# Pairing with an open sheet: a minibinder for an AsnC/Lrp ligand-binding domain

The site posed a mixed chemical problem. Exposed strand edges offered backbone groups for hydrogen bonding, a largely hydrophobic sheet face lay between them, and charged arginines stood nearby. The target was an AsnC/Lrp ligand-binding domain protein, annotated as a transcription regulator, from Nitrososphaerota.

Target sequence: MQFVFIQGVLKPNMHSAFVLMNAELGKENHIVDEIKKIANVKEVYPVYGVYDVLMIIESDSMELLRETITSKVRKLDGIKSTLTMIIVKDQ

Starting binder, 86 residues: QRLQLSVEVEVFYFDEDGDGVDVRVTTEEYDYYDEDKNTYIHISTITVDDYKNGIRHIIILIEIYDYKEGGIKFTIAIGAEPLPPQ

Backbone model:
Amino acid sequence: MQFVFIQGVLKPNMHSAFVLMNAELGKENHIVDEIKKIANVKEVYPVYGVYDVLMIIESDSMELLRETITSKVRKLDGIKSTLTMIIVKDQ
Amino acid sequence: QRLQLSVEVEVFYFDEDGDGVDVRVTTEEYDYYDEDKNTYIHISTITVDDYKNGIRHIIILIEIYDYKEGGIKFTIAIGAEPLPPQ
Repeated sequence: MQFVFIQGVLKPNMHSAFVLMNAELGKENHIVDEIKKIANVKEVYPVYGVYDVLMIIESDSMELLRETITSKVRKLDGIKSTLTMIIVKDQ
Repeated sequence: QRLQLSVEVEVFYFDEDGDGVDVRVTTEEYDYYDEDKNTYIHISTITVDDYKNGIRHIIILIEIYDYKEGGIKFTIAIGAEPLPPQ
């Protein structure tokens, strides 16, 4: 079993999310190209293994971060499923 | 209180109503002190079981408290395997 590895530094007042996606056959590059146009997206690239695409979001607004996922990404043609991971700080 | 990170998890399948998929989330946590680097390391293992689709996602969050540079560095390792039959 292979793992996808992501590294980062948590900055004050910044929020991060990681979205792993499965795509319809042949749609991976289309999804990557469209996601690159979205503000707040730090990185997006195809990955190998069980998942097809990884997107990394950074924003100083948790509301905008969640809106990007729900309103912009979920509207893209060719996405079959997502696994969304939002990094939150405990008090 | 110690600062620590956690992961909120959501799984969606787009050929359904657009609602999230029910999952079971289990978390195990461990702390280590790395004497060689004078750093504290916090490790969270998060298992997300998607019973509807028979898949287990395994998420390992590693937090590194670097007193020399400040801030929290993190590494996330994410994999998947079939769920065992019930």

None of these binders was made or assayed, and all structures and binding outcomes were computed.

In the starting model, binder strand 1 paired with the target from Lys80 to Val88, and binder strand 5 paired with it from Val4 to Leu10. Binder strand 4 added side-chain contacts. Each mutant was compared with the parent sequence, meaning the best design up to that point.

## Strand 1 beside target Arg66

The glutamate 8 to valine mutant was predicted to bind about as well as the parent sequence and was not kept. Binder Glu8 had formed a salt bridge with target Arg66. Valine lost it but retained the backbone hydrogen bond to target Ile86 and the contact with Val88. Binder Glu10 picked up the arginine, possibly in compensation.

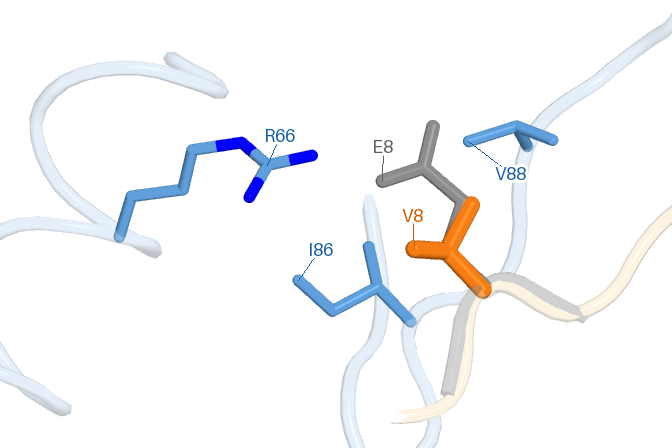
Glutamate 8 (gray) to valine (orange), with target Arg66, Ile86 and Val88 in blue. These views use one predicted model apiece and draw its polar contacts as dashes; the discussion ignores those that don't recur across predictions.

With glutamate 8 to tryptophan, binding was expected to be essentially unaltered, so the parent sequence stood. The indole lay against target Val88, and the backbone bond to Ile86 held. No replacement salt bridge appeared, suggesting that the charge pair was dispensable.

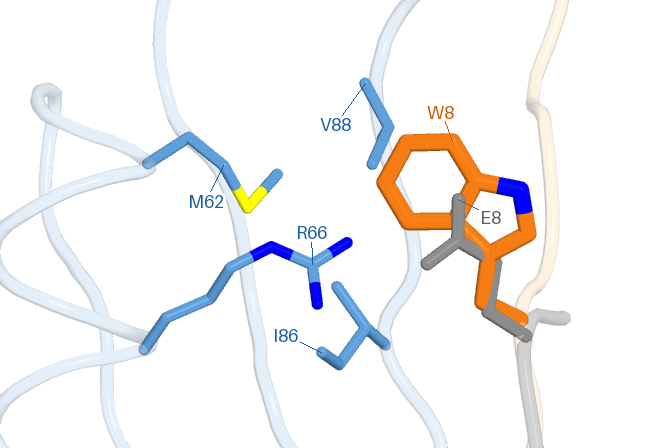
Glutamate 8 to tryptophan, with target Met62, Arg66, Ile86 and Val88.

The computed verdict on glutamate 8 to methionine was little change in binding, and glutamate stayed. This flexible, uncharged side chain also gave up target Arg66 while preserving the Ile86 and Val88 contacts. The position appeared to contribute mainly through its backbone.

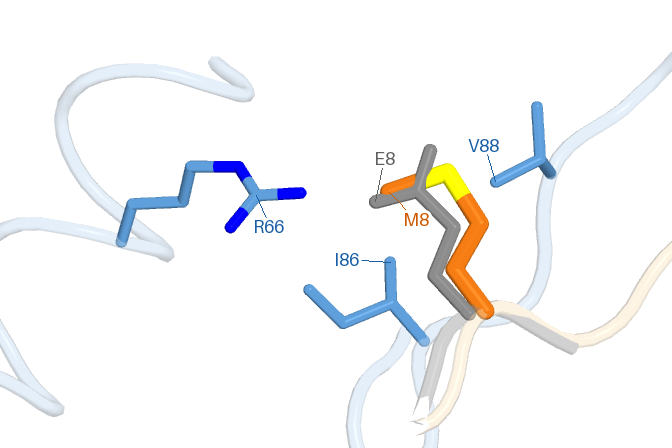
Glutamate 8 to methionine, with target Arg66, Ile86 and Val88.

## The paired edges and the sheet face

Alanine 80 to threonine was evaluated, and the predicted effect on binding was favorable, so this mutant became the parent sequence. On strand 5, alanine had touched target Val50 and Tyr51, whereas threonine touched only Val50. Elsewhere, binder Ile46 gained target Met85, and binder Val48 and Ile59 replaced His57 against target Leu83, while binder Leu5 lost target Leu10 and Ile87. The benefit may have come from this reseating on the hydrophobic face.

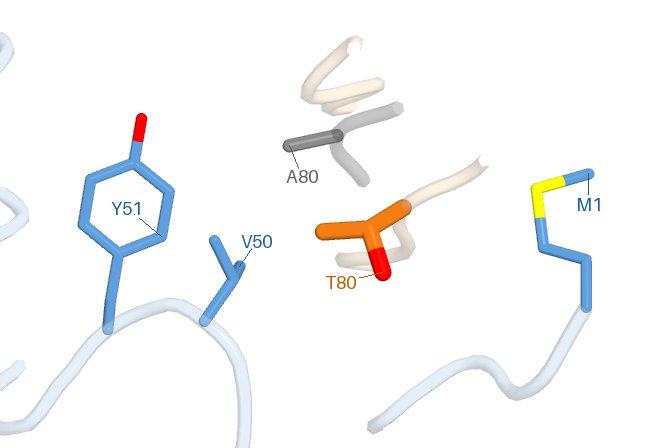
Alanine 80 to threonine, with target Met1, Val50 and Tyr51.

The glutamate 10 to glycine mutant was predicted to bind far worse and was dropped. On strand 1, Glu10 had made a salt bridge with target Arg74 and a backbone bond with Thr84, but glycine held no lasting contact. Backbone bonds to target Val88 and Asp90 also disappeared. Glycine's flexibility probably loosened the strand, although that effect could not be separated from the lost charge.

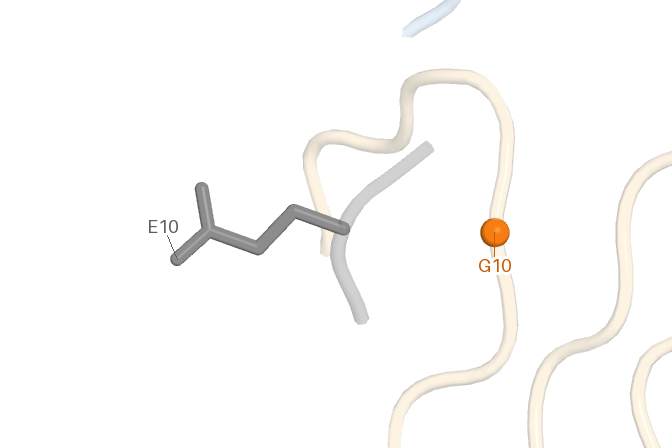
Glutamate 10 to glycine, with the earlier binder superposed on the new pose and no target residue near enough to draw.

Given lysine 73 to serine, binding was expected to be greatly diminished, and lysine was retained. Both residues, on strand 5, only grazed target Gly8 and Val9. The sheet-face contacts gained with binder Thr80 reverted to their earlier pattern, but the local contacts did not explain so large a loss.

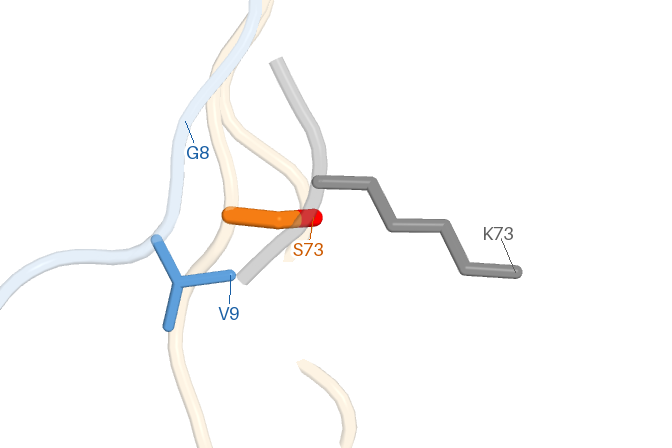
Lysine 73 to serine near target Gly8 and Val9, with the earlier binder superposed on the new pose.

For glutamate 63 to leucine, the verdict was improved predicted binding, and the edit entered the parent sequence. This strand 4 position rested on target Ile87 before and after. A hydrocarbon side chain plausibly suited that neighbor better than a carboxylate, which is costly to shield from water. Binder Leu5 also regained target Ile87, and binder Tyr65 reached target Pro12.

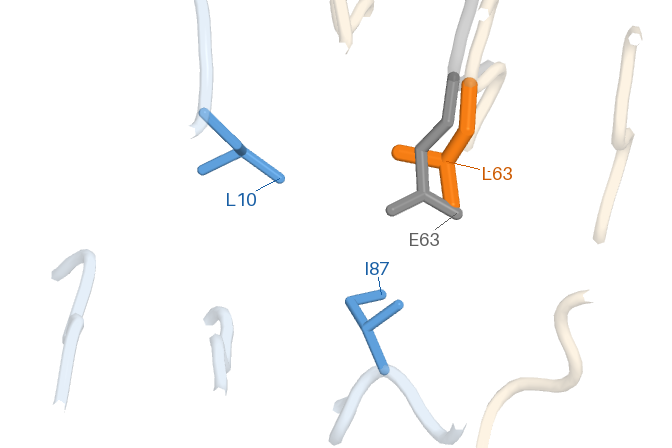
Glutamate 63 to leucine, with target Leu10 and Ile87.

The modelled effect of valine 7 to tyrosine on binding was strongly unfavorable, and the edit was discarded. Valine, on strand 1, had sat against target Met85. Tyrosine reached Ile87 as well, while binder Leu5 lost its contact there. The larger, more polar ring may have crowded a space suited to a compact side chain.

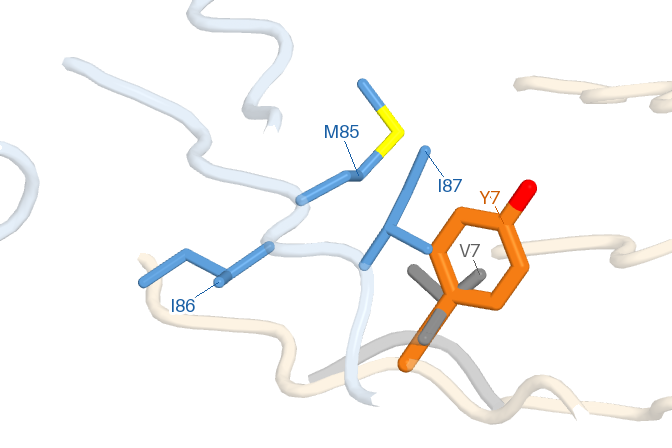
Valine 7 to tyrosine, with target Met85, Ile86 and Ile87.

## Strand ends and aromatic contacts

A mutant combining serine 6 to asparagine, glutamate 8 to aspartate and threonine 80 to valine was predicted to bind about as well, and was not adopted. Binder Asn6 kept the backbone bond to target Val88 and added a hydrogen bond to Asp90. The shorter binder Asp8 lost target Arg66, while binder Val80 stayed on target Val50. These edits may have offset one another or each mattered little.

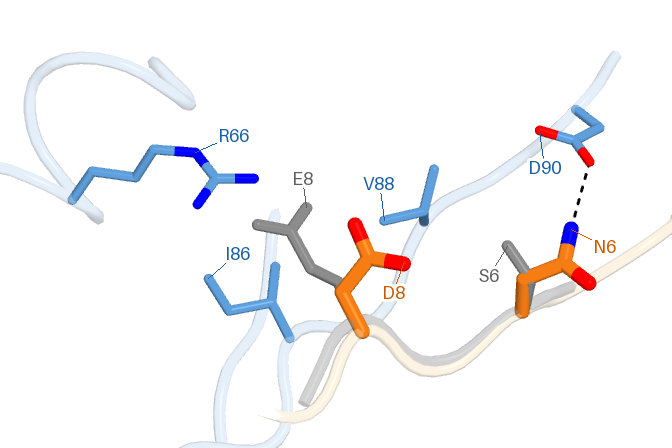
Glutamate 8 to aspartate and serine 6 to asparagine, with target Arg66, Ile86, Val88 and Asp90.

With tyrosine 13 to threonine, phenylalanine 74 to glutamine and threonine 80 to methionine together, expected binding fell sharply, and none was kept. Binder Tyr13 had touched target Ser81, and binder Thr80 target Val50. Binder Phe74, on strand 5, had bonded to the backbone of target Gly8 and nestled among residues including Ile6, Leu10, Phe18 and Ile56. All three positions lost stable contact, suggesting a broad disturbance that could not be assigned to one edit.

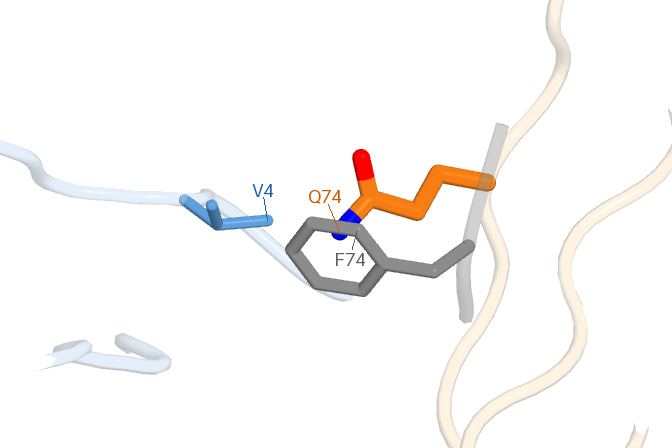
Phenylalanine 74 to glutamine with target Val4, the earlier binder superposed on the new pose.

The verdict on glutamine 4 to alanine was roughly unchanged predicted binding, leaving the parent sequence in place. This binder loop residue stopped leaning on target Asp90 but kept its backbone bond there, so the side chain seemed to add little.

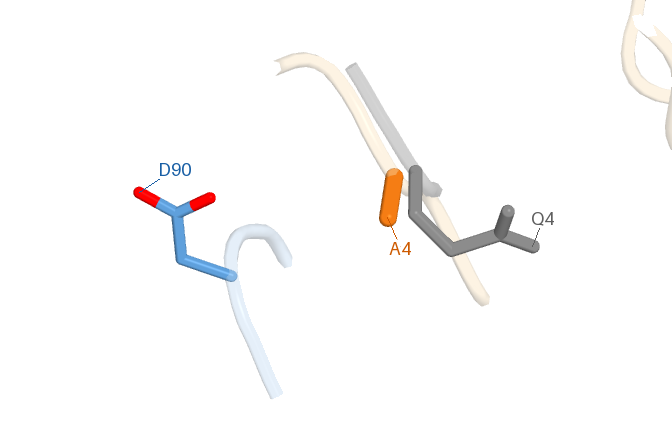
Glutamine 4 to alanine, with target Asp90.

Phenylalanine 12 to asparagine, isoleucine 59 to glutamate and threonine 80 to isoleucine were assessed together, and the binding prediction was strongly unfavorable. On strand 1, position 12 lost its packing against target Arg74 and its backbone bond to Thr82. On strand 4, Ile59 had covered target Leu20, Tyr51, Leu83 and Met85, of which glutamate kept only Tyr51. Binder Ile80 traded target Val50 for a backbone bond to Gln2. Both the charge on a hydrophobic patch and the broken pairing were plausible causes, but neither was isolated. The set was rejected.

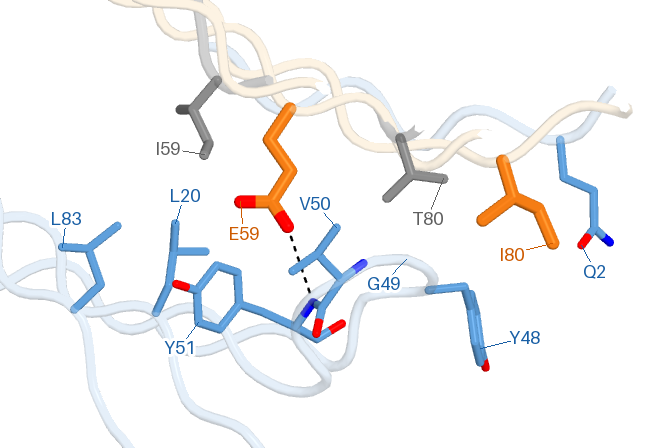
Isoleucine 59 to glutamate and threonine 80 to isoleucine, with target residues including Gln2, Leu20, Val50, Tyr51 and Leu83.

The leucine 5 to phenylalanine mutant was computed to bind about as well as the parent sequence, which kept leucine. At the start of strand 1, the ring maintained contact with target Lys89 but lost Ile87, while binder Leu3 reached target Gln91. Extra bulk brought no apparent advantage.

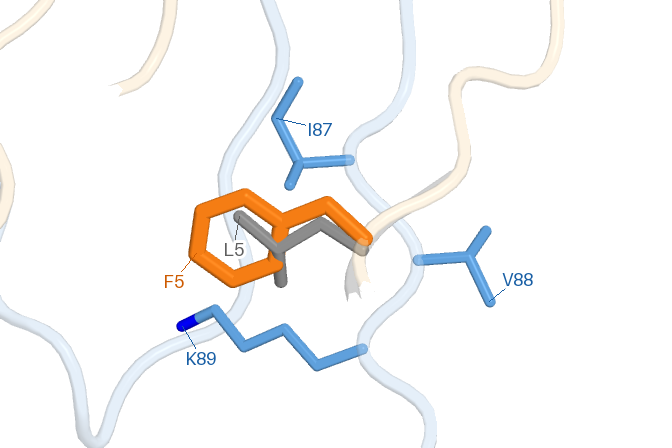
Leucine 5 to phenylalanine, with target Ile87, Val88 and Lys89.

Given phenylalanine 74 to serine, expected binding was about the same, and the edit was not carried forward. Serine surrendered much of the ring's packing but still touched target Leu10 and Phe18. It kept the backbone pairing with target Gly8 and added a side-chain hydrogen bond to that backbone, perhaps in compensation. Loss of the ring alone therefore seemed insufficient to explain the earlier mutant containing binder Gln74.

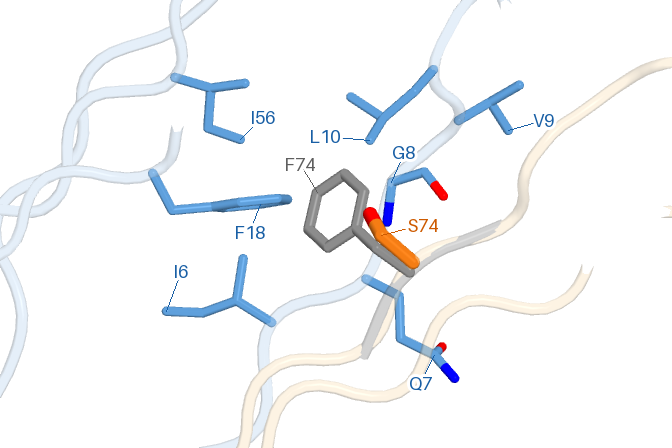
Phenylalanine 74 to serine, with target residues including Gly8, Leu10, Phe18 and Ile56.

## The target loops and strand 1

The computed verdict on histidine 57 to phenylalanine was essentially unchanged binding, so histidine remained. Either ring, on strand 4, lay against target Val50 and Tyr51. Phenylalanine lost the hydrogen bond to Tyr51, while binder Ile46 gained target Leu83. That bond appeared to be minor or replaceable.

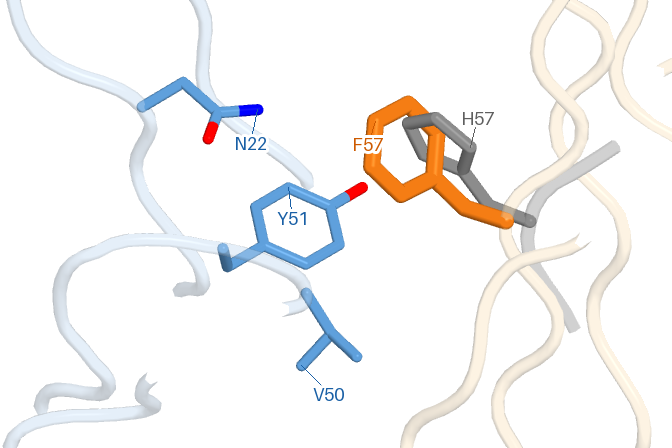
Histidine 57 to phenylalanine, with target Asn22, Val50 and Tyr51.

Phenylalanine 14 to asparagine, glycine 70 to asparagine and threonine 80 to alanine were evaluated jointly, and the predicted effect on binding was favorable. All three entered the parent sequence. At the end of strand 1, Asn14 preserved the packing and backbone bond with target Lys80, and its amide added a hydrogen bond to the backbone of target Ile79. On strand 5, Asn70 brushed target Pro12, where glycine had made no lasting contact, and Ala80 stayed on target Val50. The new bond was a plausible contributor, but no edit could be credited alone, and alanine's return did not show that it had overtaken threonine.

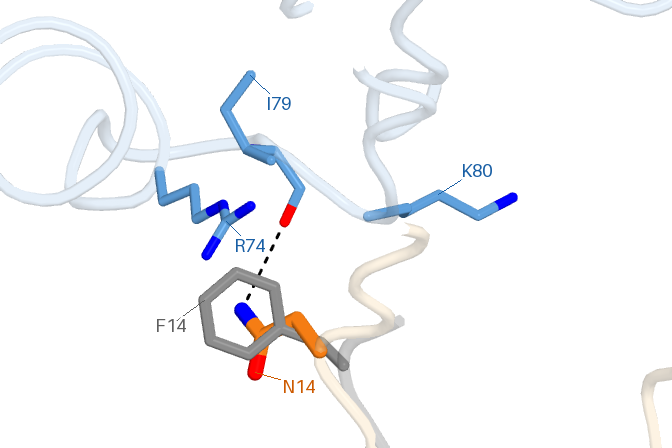
Phenylalanine 14 to asparagine, with target Arg74, Ile79 and Lys80.

The glutamate 8 to aspartate mutant was predicted to bind about as well as this parent sequence and was not retained. Aspartate kept the charge but, being shorter, lost the salt bridge to target Arg66. It held the backbone bond to target Ile86 and touched Val88, like the other replacements here.

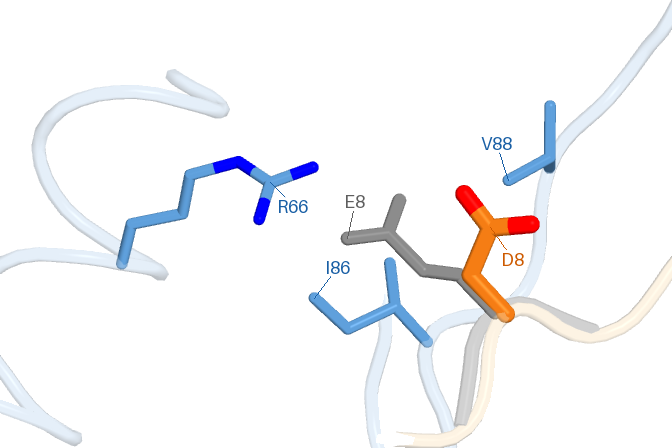
Glutamate 8 to aspartate, with target Arg66, Ile86 and Val88.

## The interface as a whole

The best design carried glutamate 63 to leucine, phenylalanine 14 to asparagine and glycine 70 to asparagine, with position 80 back at alanine. It was predicted to bind far better than the start, and its interface was modelled with confidence.

Best sequence: QRLQLSVEVEVFYNDEDGDGVDVRVTTEEYDYYDEDKNTYIHISTITVDDYKNGIRHIIILILIYDYKENGIKFTIAIGAEPLPPQ

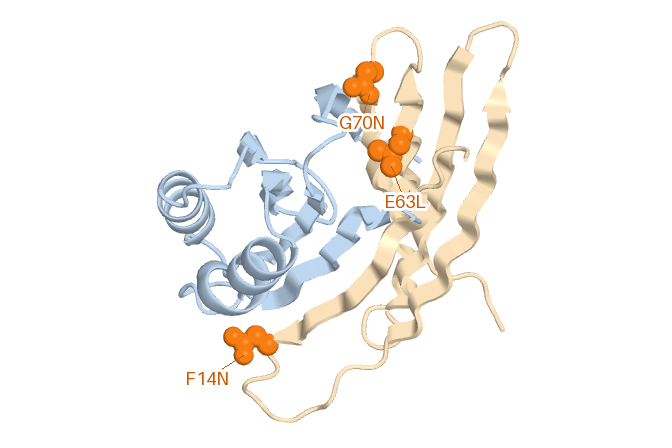
The whole complex, with the target pale blue, the binder pale orange and side chains changed from the start as orange spheres.

The predictions favored a binder that paired with both target edges, through the backbones of its even positions from 4 to 14 and from 72 to 78. Between the edges, they favored nonpolar cover: compact binder Val7 on target Met85, binder Leu63 on target Ile87 and, less certainly, binder Ile59 over target Leu20, Leu83 and Met85. They also favored retaining binder Glu10 and Lys73, the latter for unclear reasons. Support for binder Phe12, Tyr13, Asn14 and Asn70 came only from combined edits.

Binder positions 4, 5, 8, 57 and 74 tolerated the single edits tried, and alanine, threonine or valine could serve at 80. The predictions argued against glycine at binder position 10, a bulky ring at 7, and carboxylates against the hydrophobic face, at 63 and possibly at 59.